The starting design is a 70-residue minibinder that lays two helices against its target, PTS Gat IIA from Lactobacillus. All structures and binding outcomes here are computed, not measured.

Target sequence: MKNRILVSEAKNETLNSYQDAIKVTGQQFINEKMILPQYVDACIDREKEYPTGLELKNDMGIAIPHGNQKFVKESGISFLRLSQPVNFGLMSDATKQVSCKFVFNLALFEGEQQLNMLRQLMGLFRDEKFIDFISKSDLNSIQKFLTQKLVF

Starting design: EEDEEEKEFGMMMLRFFIKQALWLLKDEGMDVESAKEHIEEFAEEFFDDDDDEEIEEILEIFLERIEEAQ

Computed backbone of the complex, before any changes:
């Protein structure tokens, strides 16, 4: 059974931009043949116009980039944890930036699925225990938790 | 936590959620009734009765925008 939650971490590399973070998370989808090649550029273009950076308590940020549904072959989430945060535009004010340590790239095939998933993730993001968990846990534990918790 | 910070976070999330629903409606073919239902479910899950007036005003504005876009 194909795993819909993909996980990665940037330990030994500093990513220079939100575009790099979108490319890293998008490459995970490419490796699993879950997206068409146009998805990554679509994500980057959308992020520039409609940034997804979310500011949490304690100056930690989460980005939730996503591209057009027509470029998605199989729904999934590509999670990236960064040892060195990357700036994304702030979702409430595109003229500001937030330093994001976590990136959840959302490749979702249908609009109903996208809103359902976004609602589920937002519930998790406001839970400080969840934020602490993804900050400290190994990637395999994070993948297992999200696979069990999230409903596509 | 019922502090002002948590309420502000919830409102920011609601505004973002509504933007996503509008985008899906206009560009990806989602129907208006589905978009309304998702927005209402979001509001019920994330806000208390104490927030009703502000949330209702925001919802009214965005729902009106959806109807005008048709």
């Amino acid at each position: 059974m194909k795993n819909r939650i993909l996980v990665s971490e940037a330990k030994n590399e500093t990513l220079n931009s939100y575009q790099d973070a979108i490319k890293v998370t998008g490459q995970q989808f490419i490796n699993e043949k879950m997206i068409l090649p146009q998805y990554v550029d679509a994500c980057i273009d959308r992020e520039k116009e409609y940034p997804t950076g979310l500011e949490l308590k304690n100056d930690m940020g989460i980005a939730i980039p996503h591209g057009n549904q027509k470029f998605v072959k199989e729904s999934g989430i590509s999670f990236l944890r960064l040892s060195q945060p990357v700036n994304f535009g702030l979702m409430s004010d595109a003229t500001k930036q937030v330093s994001c340590k976590f990136v959840f790239n959302l490749a979702l095939f249908e609009g109903e699925q996208q809103l359902n998933m976004l609602r589920q993730l937002m519930g998790l993001f406001r839970d400080e225990k969840f934020i602490d968990f993804i900050s400290k846990s190994d990637l395999n534990s994070i993948q297992k938790f999200l696979t069990q918790k999230l409903v596509f | 936590e019922e502090d002002e910070e948590e309420k502000e976070f919830g409102m920011m999330m609601l505004r973002f959620f509504i933007k996503q629903a509008l985008w899906l409606l206009k560009d990806e073919g989602m129907d208006v009734e589905s978009a309304k239902e998702h927005i209402e479910e979001f509001a019920e899950e994330f806000f208390d009765d104490d927030d009703d007036e502000e949330i209702e005003e925001i919802l009214e504005i965005f729902l009106e925008r959806i109807e005008e876009a048709q």

The binder's first helix runs from target L54 and M91 to a polar patch around R46 and H66. Its second helix joins the first in covering a target helix that presents L115, R119 and M122. Each variant is made from the running best, initially the starting design, and every change is to the binder.

M13->N changes a first-helix methionine that rests against target M122. The predicted verdict is a loss. Asparagine still reaches M122, but a short polar amide is probably a poor partner for that hydrophobic side chain.

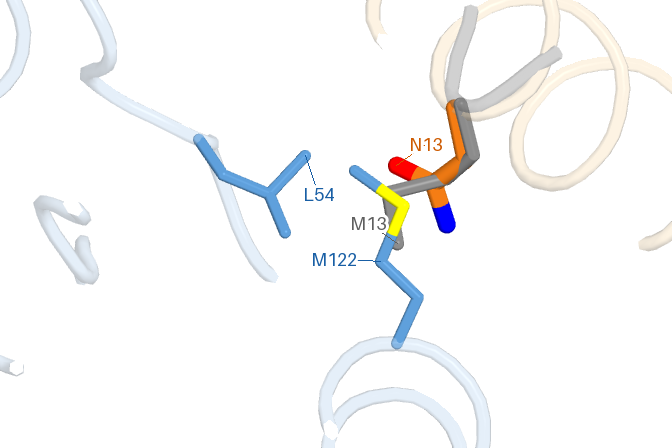
M13->N beside target L54 and M122, with the old side chain gray, the new one orange and target residues blue. Only one of the repeated predictions is pictured each time, with dashes for its possible hydrogen bonds; the description keeps to bonds found in a majority of the models.

F17->M replaces a first-helix ring lying against target L115, L118 and R119. Compared with the running best, it is predicted to preserve affinity, and it is not kept. Methionine meets the same residues, suggesting that the ring is dispensable, although binder H38 loses its hydrogen bonds to the target.

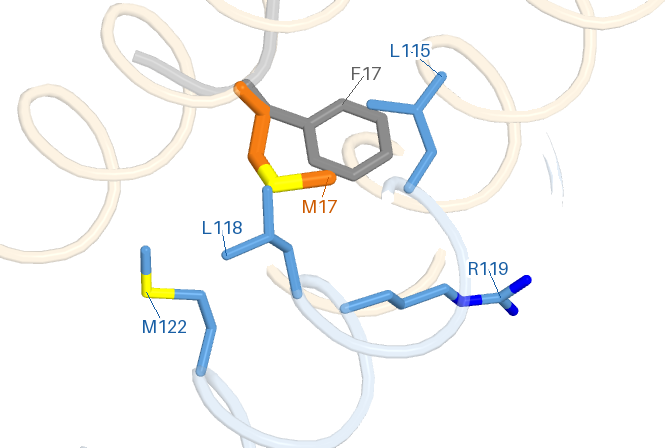
F17->M with target L115, L118, R119 and M122.

H38->K alters a second-helix histidine that touches target E112 and L115 and hydrogen-bonds to E112 and R119. The prediction is a probable improvement, and this variant becomes the running best. Lysine stays against E112 and L115 and forms a hydrogen bond to target N116. A positive charge near E112 may help, but so may simply removing the histidine.

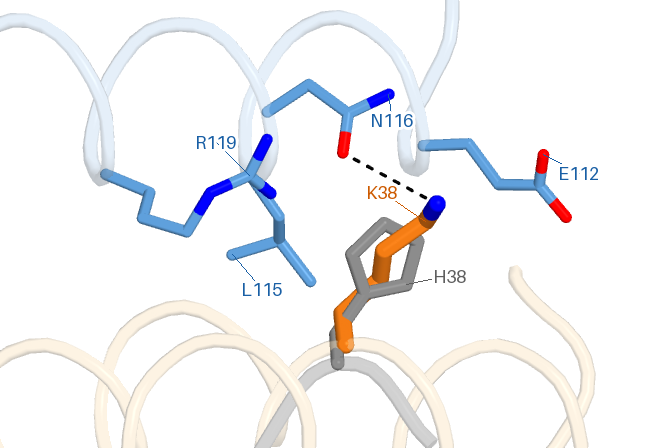
H38->K with target E112, L115, N116 and R119.

K38->A trims that lysine, which spans target E112, L115 and N116. The variant is predicted to be about as able to bind, and K38 stays. Alanine touches only L115, so neither the charge nor the hydrogen bond appears essential.

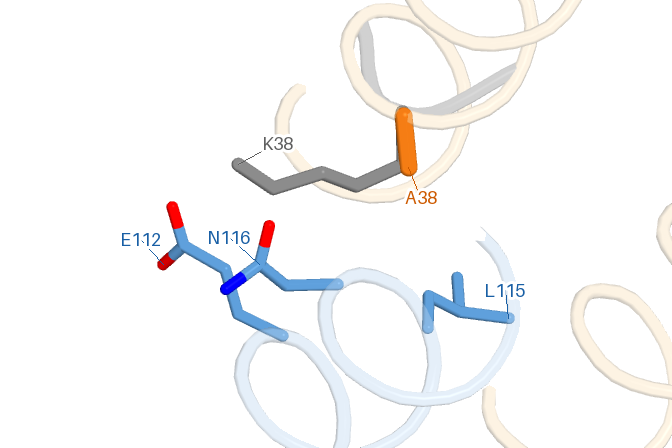
K38->A with target E112, L115 and N116.

F16->V and S34->A come together. The first-helix ring contacts target T52, M91, L118 and M122, and the second-helix serine hydrogen-bonds to target E112. The modelled complex shows essentially unchanged binding, and neither change is kept. Valine touches target L54, M91 and M122, while alanine rests on E112 without the bond. New polar contacts from binder E6 to target K57 and from binder K19 to the target M91 backbone may offset the losses.

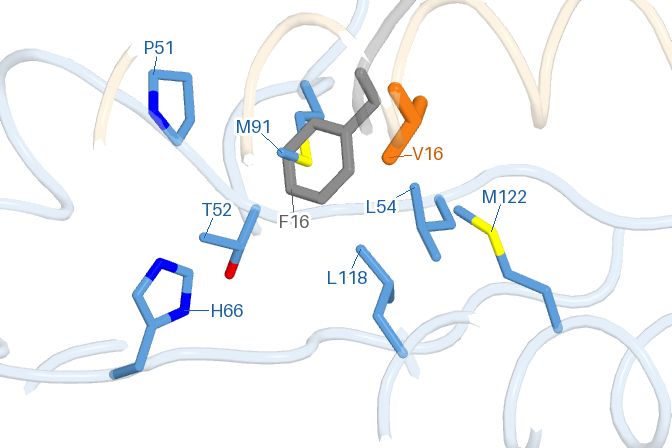
F16->V with target P51, T52, L54, H66, M91, L118 and M122.

W23->F and K38->Q pair a first-helix tryptophan, lying against target R46, H66 and N68, with the lysine beside target E112, L115 and N116. The predicted grip is looser than before. Phenylalanine reaches only R46, and glutamine hydrogen-bonds to target R119 and the E112 backbone. The smaller ring's reduced coverage could be responsible, but the two effects cannot be separated.

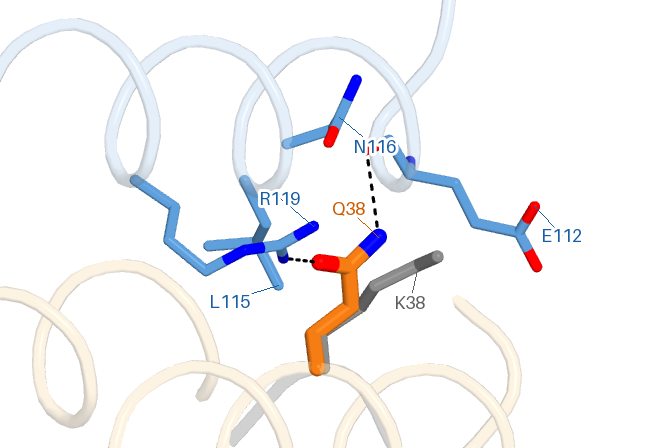
K38->Q with target E112, L115, N116 and R119.

K38->M changes only the lysine that contacts target E112 and L115 and bonds to N116. The computed verdict is a loss. Methionine touches all three without the hydrogen bond. Since alanine is tolerated, the lost bond alone is an unlikely cause; a long nonpolar side chain may sit poorly between E112 and N116.

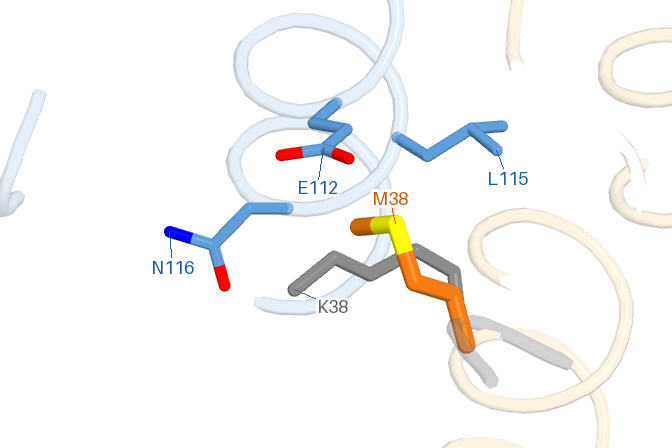
K38->M with target E112, L115 and N116.

A21->L enlarges a first-helix alanine facing target L115. Compared with the running best, it is predicted to reduce affinity sharply. Leucine still meets L115, but binder F17 loses contact with target L118 and R119. The extra bulk probably disturbs a close fit between the helices.

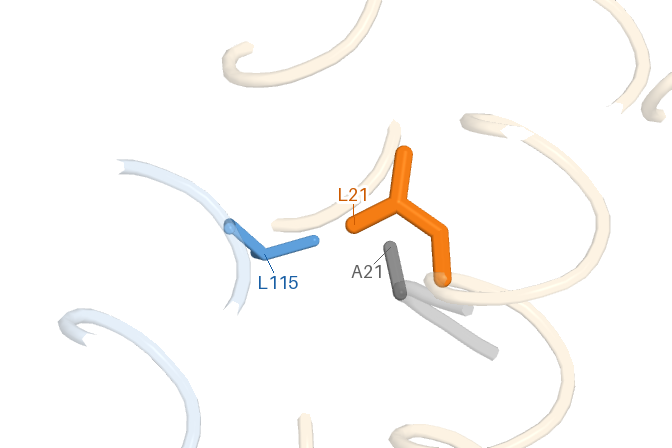
A21->L with target L115.

E6->D shortens a glutamate early in the first helix that forms a salt bridge with target R126 in the running best. The prediction is a probable wash, and E6 stays. Aspartate hardly reaches R126, so this peripheral bridge seems to contribute little.

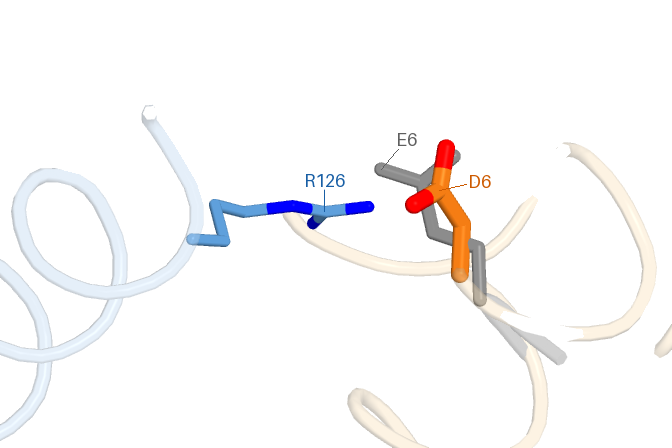
E6->D with target R126.

L24->S replaces a first-helix leucine nestled against target G111, Q114 and L115. The variant is predicted to leave the binder less able to bind. Serine only grazes G111 and Q114, and binder S34 loses contact with target E112. Binder K38 gains a salt bridge to E112, which apparently cannot make up for the missing hydrophobic cover.

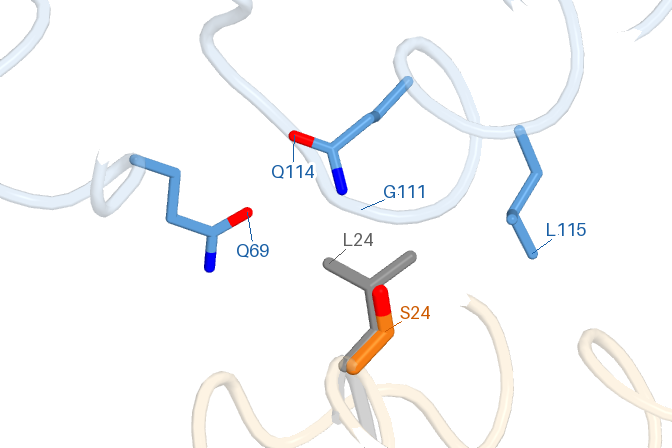
L24->S with target Q69, G111, Q114 and L115.

F17->Q puts an amide in place of the ring against target L115, L118 and R119. Modelled binding is about unchanged, and F17 stays. Glutamine touches only L115 and hydrogen-bonds to its backbone, which may compensate for the lost packing.

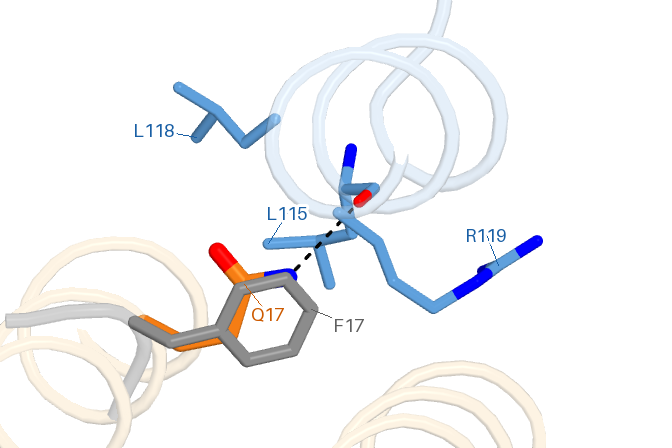
F17->Q with target L115, L118 and R119.

E28->Q neutralizes a glutamate at the end of the first helix that hydrogen-bonds to target N68 and the Q69 backbone. The predicted grip is much as before, and the change is not kept. Glutamine retains the backbone bond and still touches N68, suggesting that the negative charge is unnecessary.

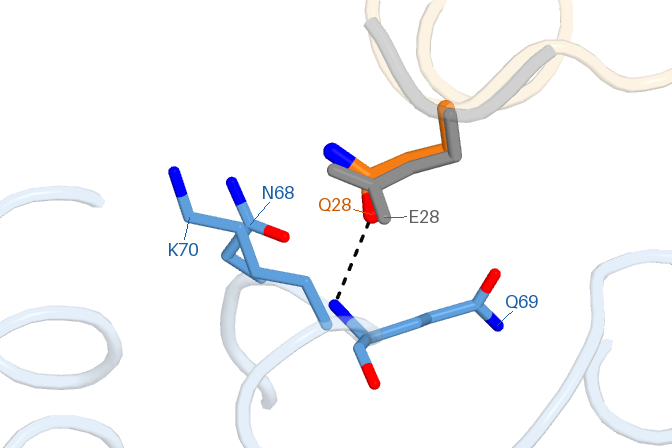
E28->Q with target N68, Q69 and K70.

A21->K and E45->Q combine changes to the alanine facing target L115 and a second-helix glutamate that forms a salt bridge with target R119. The predicted verdict is a large loss. The binder cannot be placed reliably, so its new contacts are unknown. Crowding at position 21 would fit the leucine result, but neutralizing E45 may also contribute.

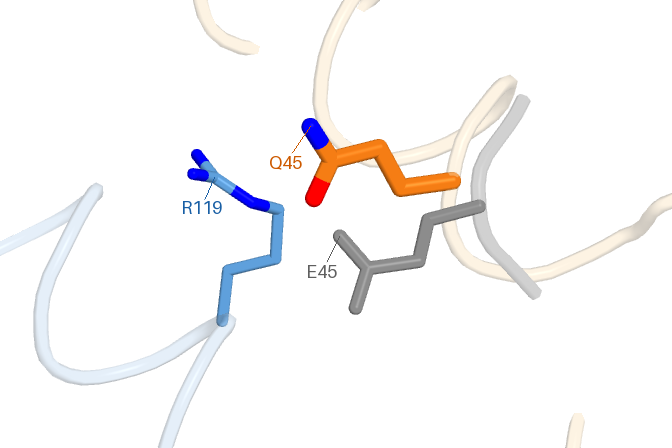
E45->Q with target R119, the variant laid onto the earlier design's pose.

F46->R replaces a second-helix ring covering target M122, G123 and R126. Compared with the running best, it is predicted to reduce affinity. The new arginine hydrogen-bonds to the target R119 backbone but gives up the ring's packing and lies near target R126. Lost hydrophobic contact and charge repulsion are both plausible causes.

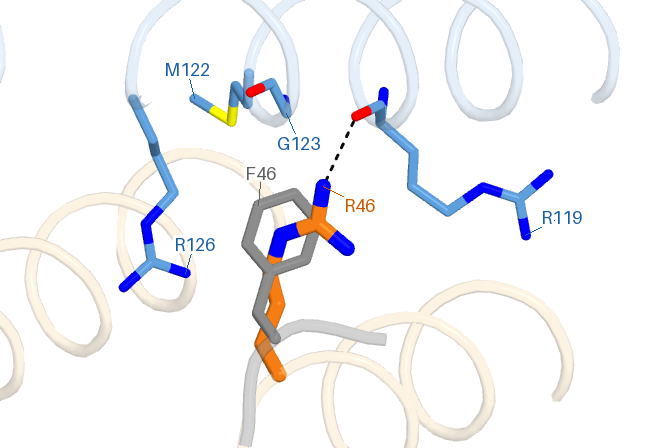
F46->R with target R119, M122, G123 and R126.

E28->W swaps the glutamate bonded to target N68 and the Q69 backbone for a large aromatic. The prediction is a probable impairment. Tryptophan touches target N68, Q69 and K70 but makes neither hydrogen bond, and binder M30 loses contact with target G111. This polar edge seems to suit a hydrogen-bonding side chain better than a bulky one.

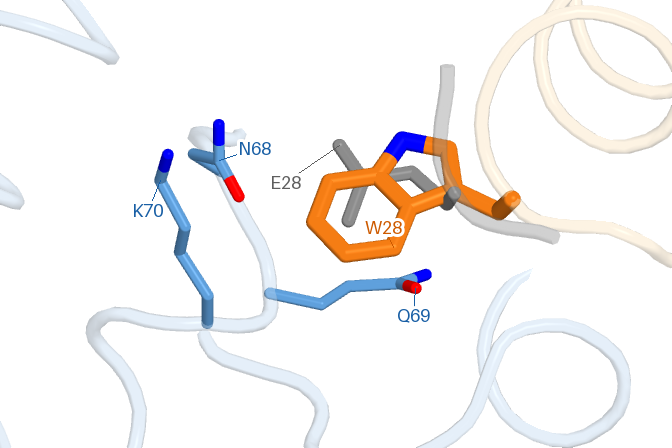
E28->W with target N68, Q69 and K70.

F16->H and Q20->M change the ring against target T52, M91, L118 and M122 and a first-helix glutamine that hydrogen-bonds to target R46 and H66. The variant is predicted to be about as able to bind, and neither change is kept. Histidine retains only M91 and M122, while methionine lies against target H66, Q114, L115 and L118. Its added packing may balance the lost contacts.

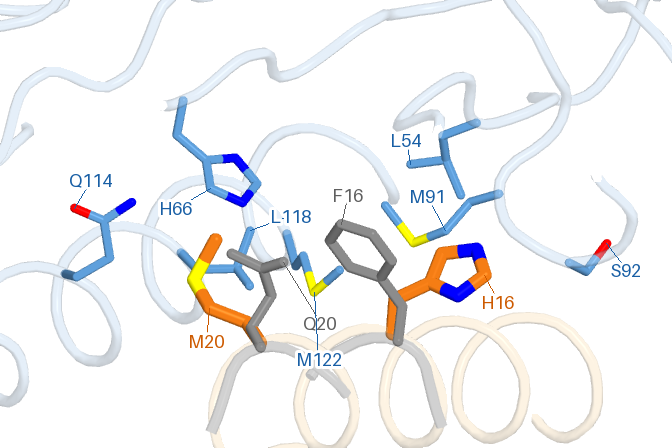
F16->H and Q20->M with target L54, H66, M91, S92, Q114, L118 and M122.

F42->W enlarges a second-helix ring resting on target R119 and M122. The modelled complex shows greatly impaired binding. Tryptophan touches the same pair, and binder F17 loses contact with R119. The larger ring may crowd its neighbors, though the contacts do little to explain so large a drop.

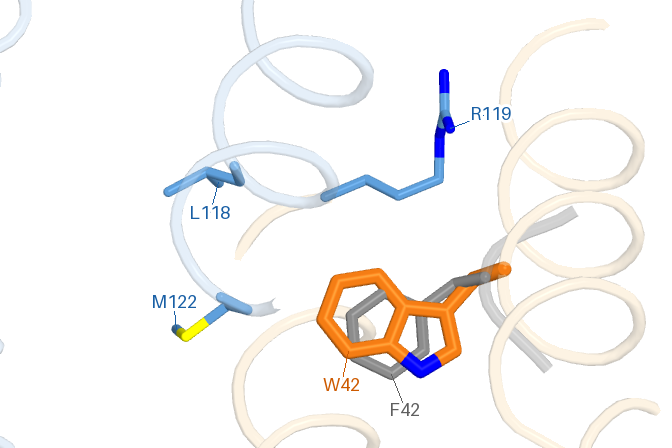
F42->W with target L118, R119 and M122.

M13->F and Q20->D change the methionine, now touching target M122 and R126, and the glutamine bonded to target R46 and H66. The predicted grip is tighter than before, and this variant becomes the running best. Phenylalanine reaches into a hydrophobic patch of target L54, I64, M91, L118 and M122. Aspartate forms a salt bridge with target R46 and hydrogen-bonds to H66 and Q114. Fuller packing and complementary charge could each help, but neither change is tested alone.

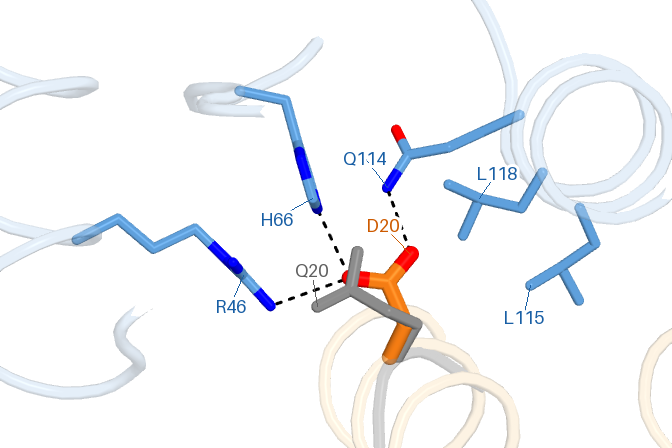
Q20->D with target R46, H66, Q114, L115 and L118.

F17->R introduces a positive charge where the ring meets target L115, L118 and R119. The computed verdict is a large loss. No dependable bound arrangement emerges. Methionine and glutamine are tolerated here in earlier backgrounds, so the likely difficulty is a long, charged side chain among leucines and beside target R119.

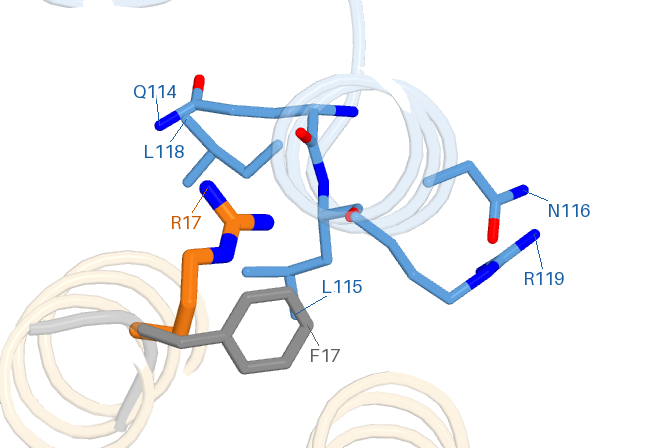
F17->R with target Q114, L115, N116, L118 and R119, the variant laid onto the earlier design's pose.

The overall best design carries H38->K, M13->F and Q20->D. It is predicted to bind far better than the start, with a confidently modelled interface.

Final design: EEDEEEKEFGMMFLRFFIKDALWLLKDEGMDVESAKEKIEEFAEEFFDDDDDEEIEEILEIFLERIEEAQ

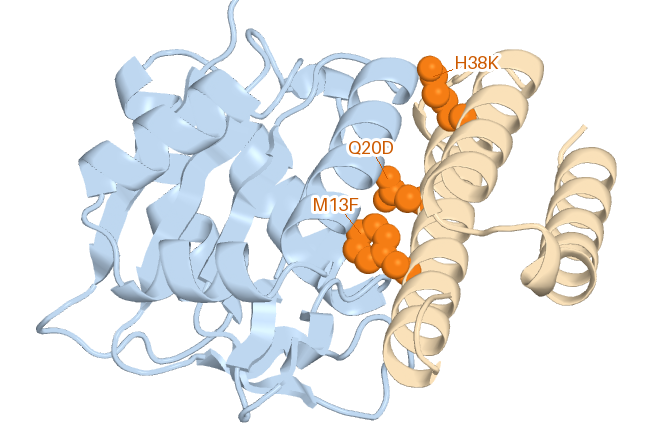
The final complex, with the target pale blue, the binder pale orange and side chains that differ from the start as orange spheres.

Against this target, the predictions favor hydrophobic cover of the surface formed by L54, I64, M91, L115, L118 and M122. Binder F9, M12, F13, F16, F17 and L24 supply it from the first helix, and F42 and F46 from the second. Positions 13, 24 and 46 favor substantial nonpolar side chains, while 17 also accepts methionine or glutamine and 16 accepts smaller residues in paired changes. Size seems to matter most at position 21, best left as alanine, and at 42, where phenylalanine is preferred to tryptophan.

Around this core, the favored design sets binder D20 and W23 against target R46, and binder E41 and E45 against target R119, though none is tested alone. Position 28 favors glutamate or glutamine, and 38 lysine or alanine. The predictions argue against arginine at binder positions 17 and 46, near the target's own arginines, against small polar residues at 13 and 24, and against long or bulky nonpolar residues at 28 and 38.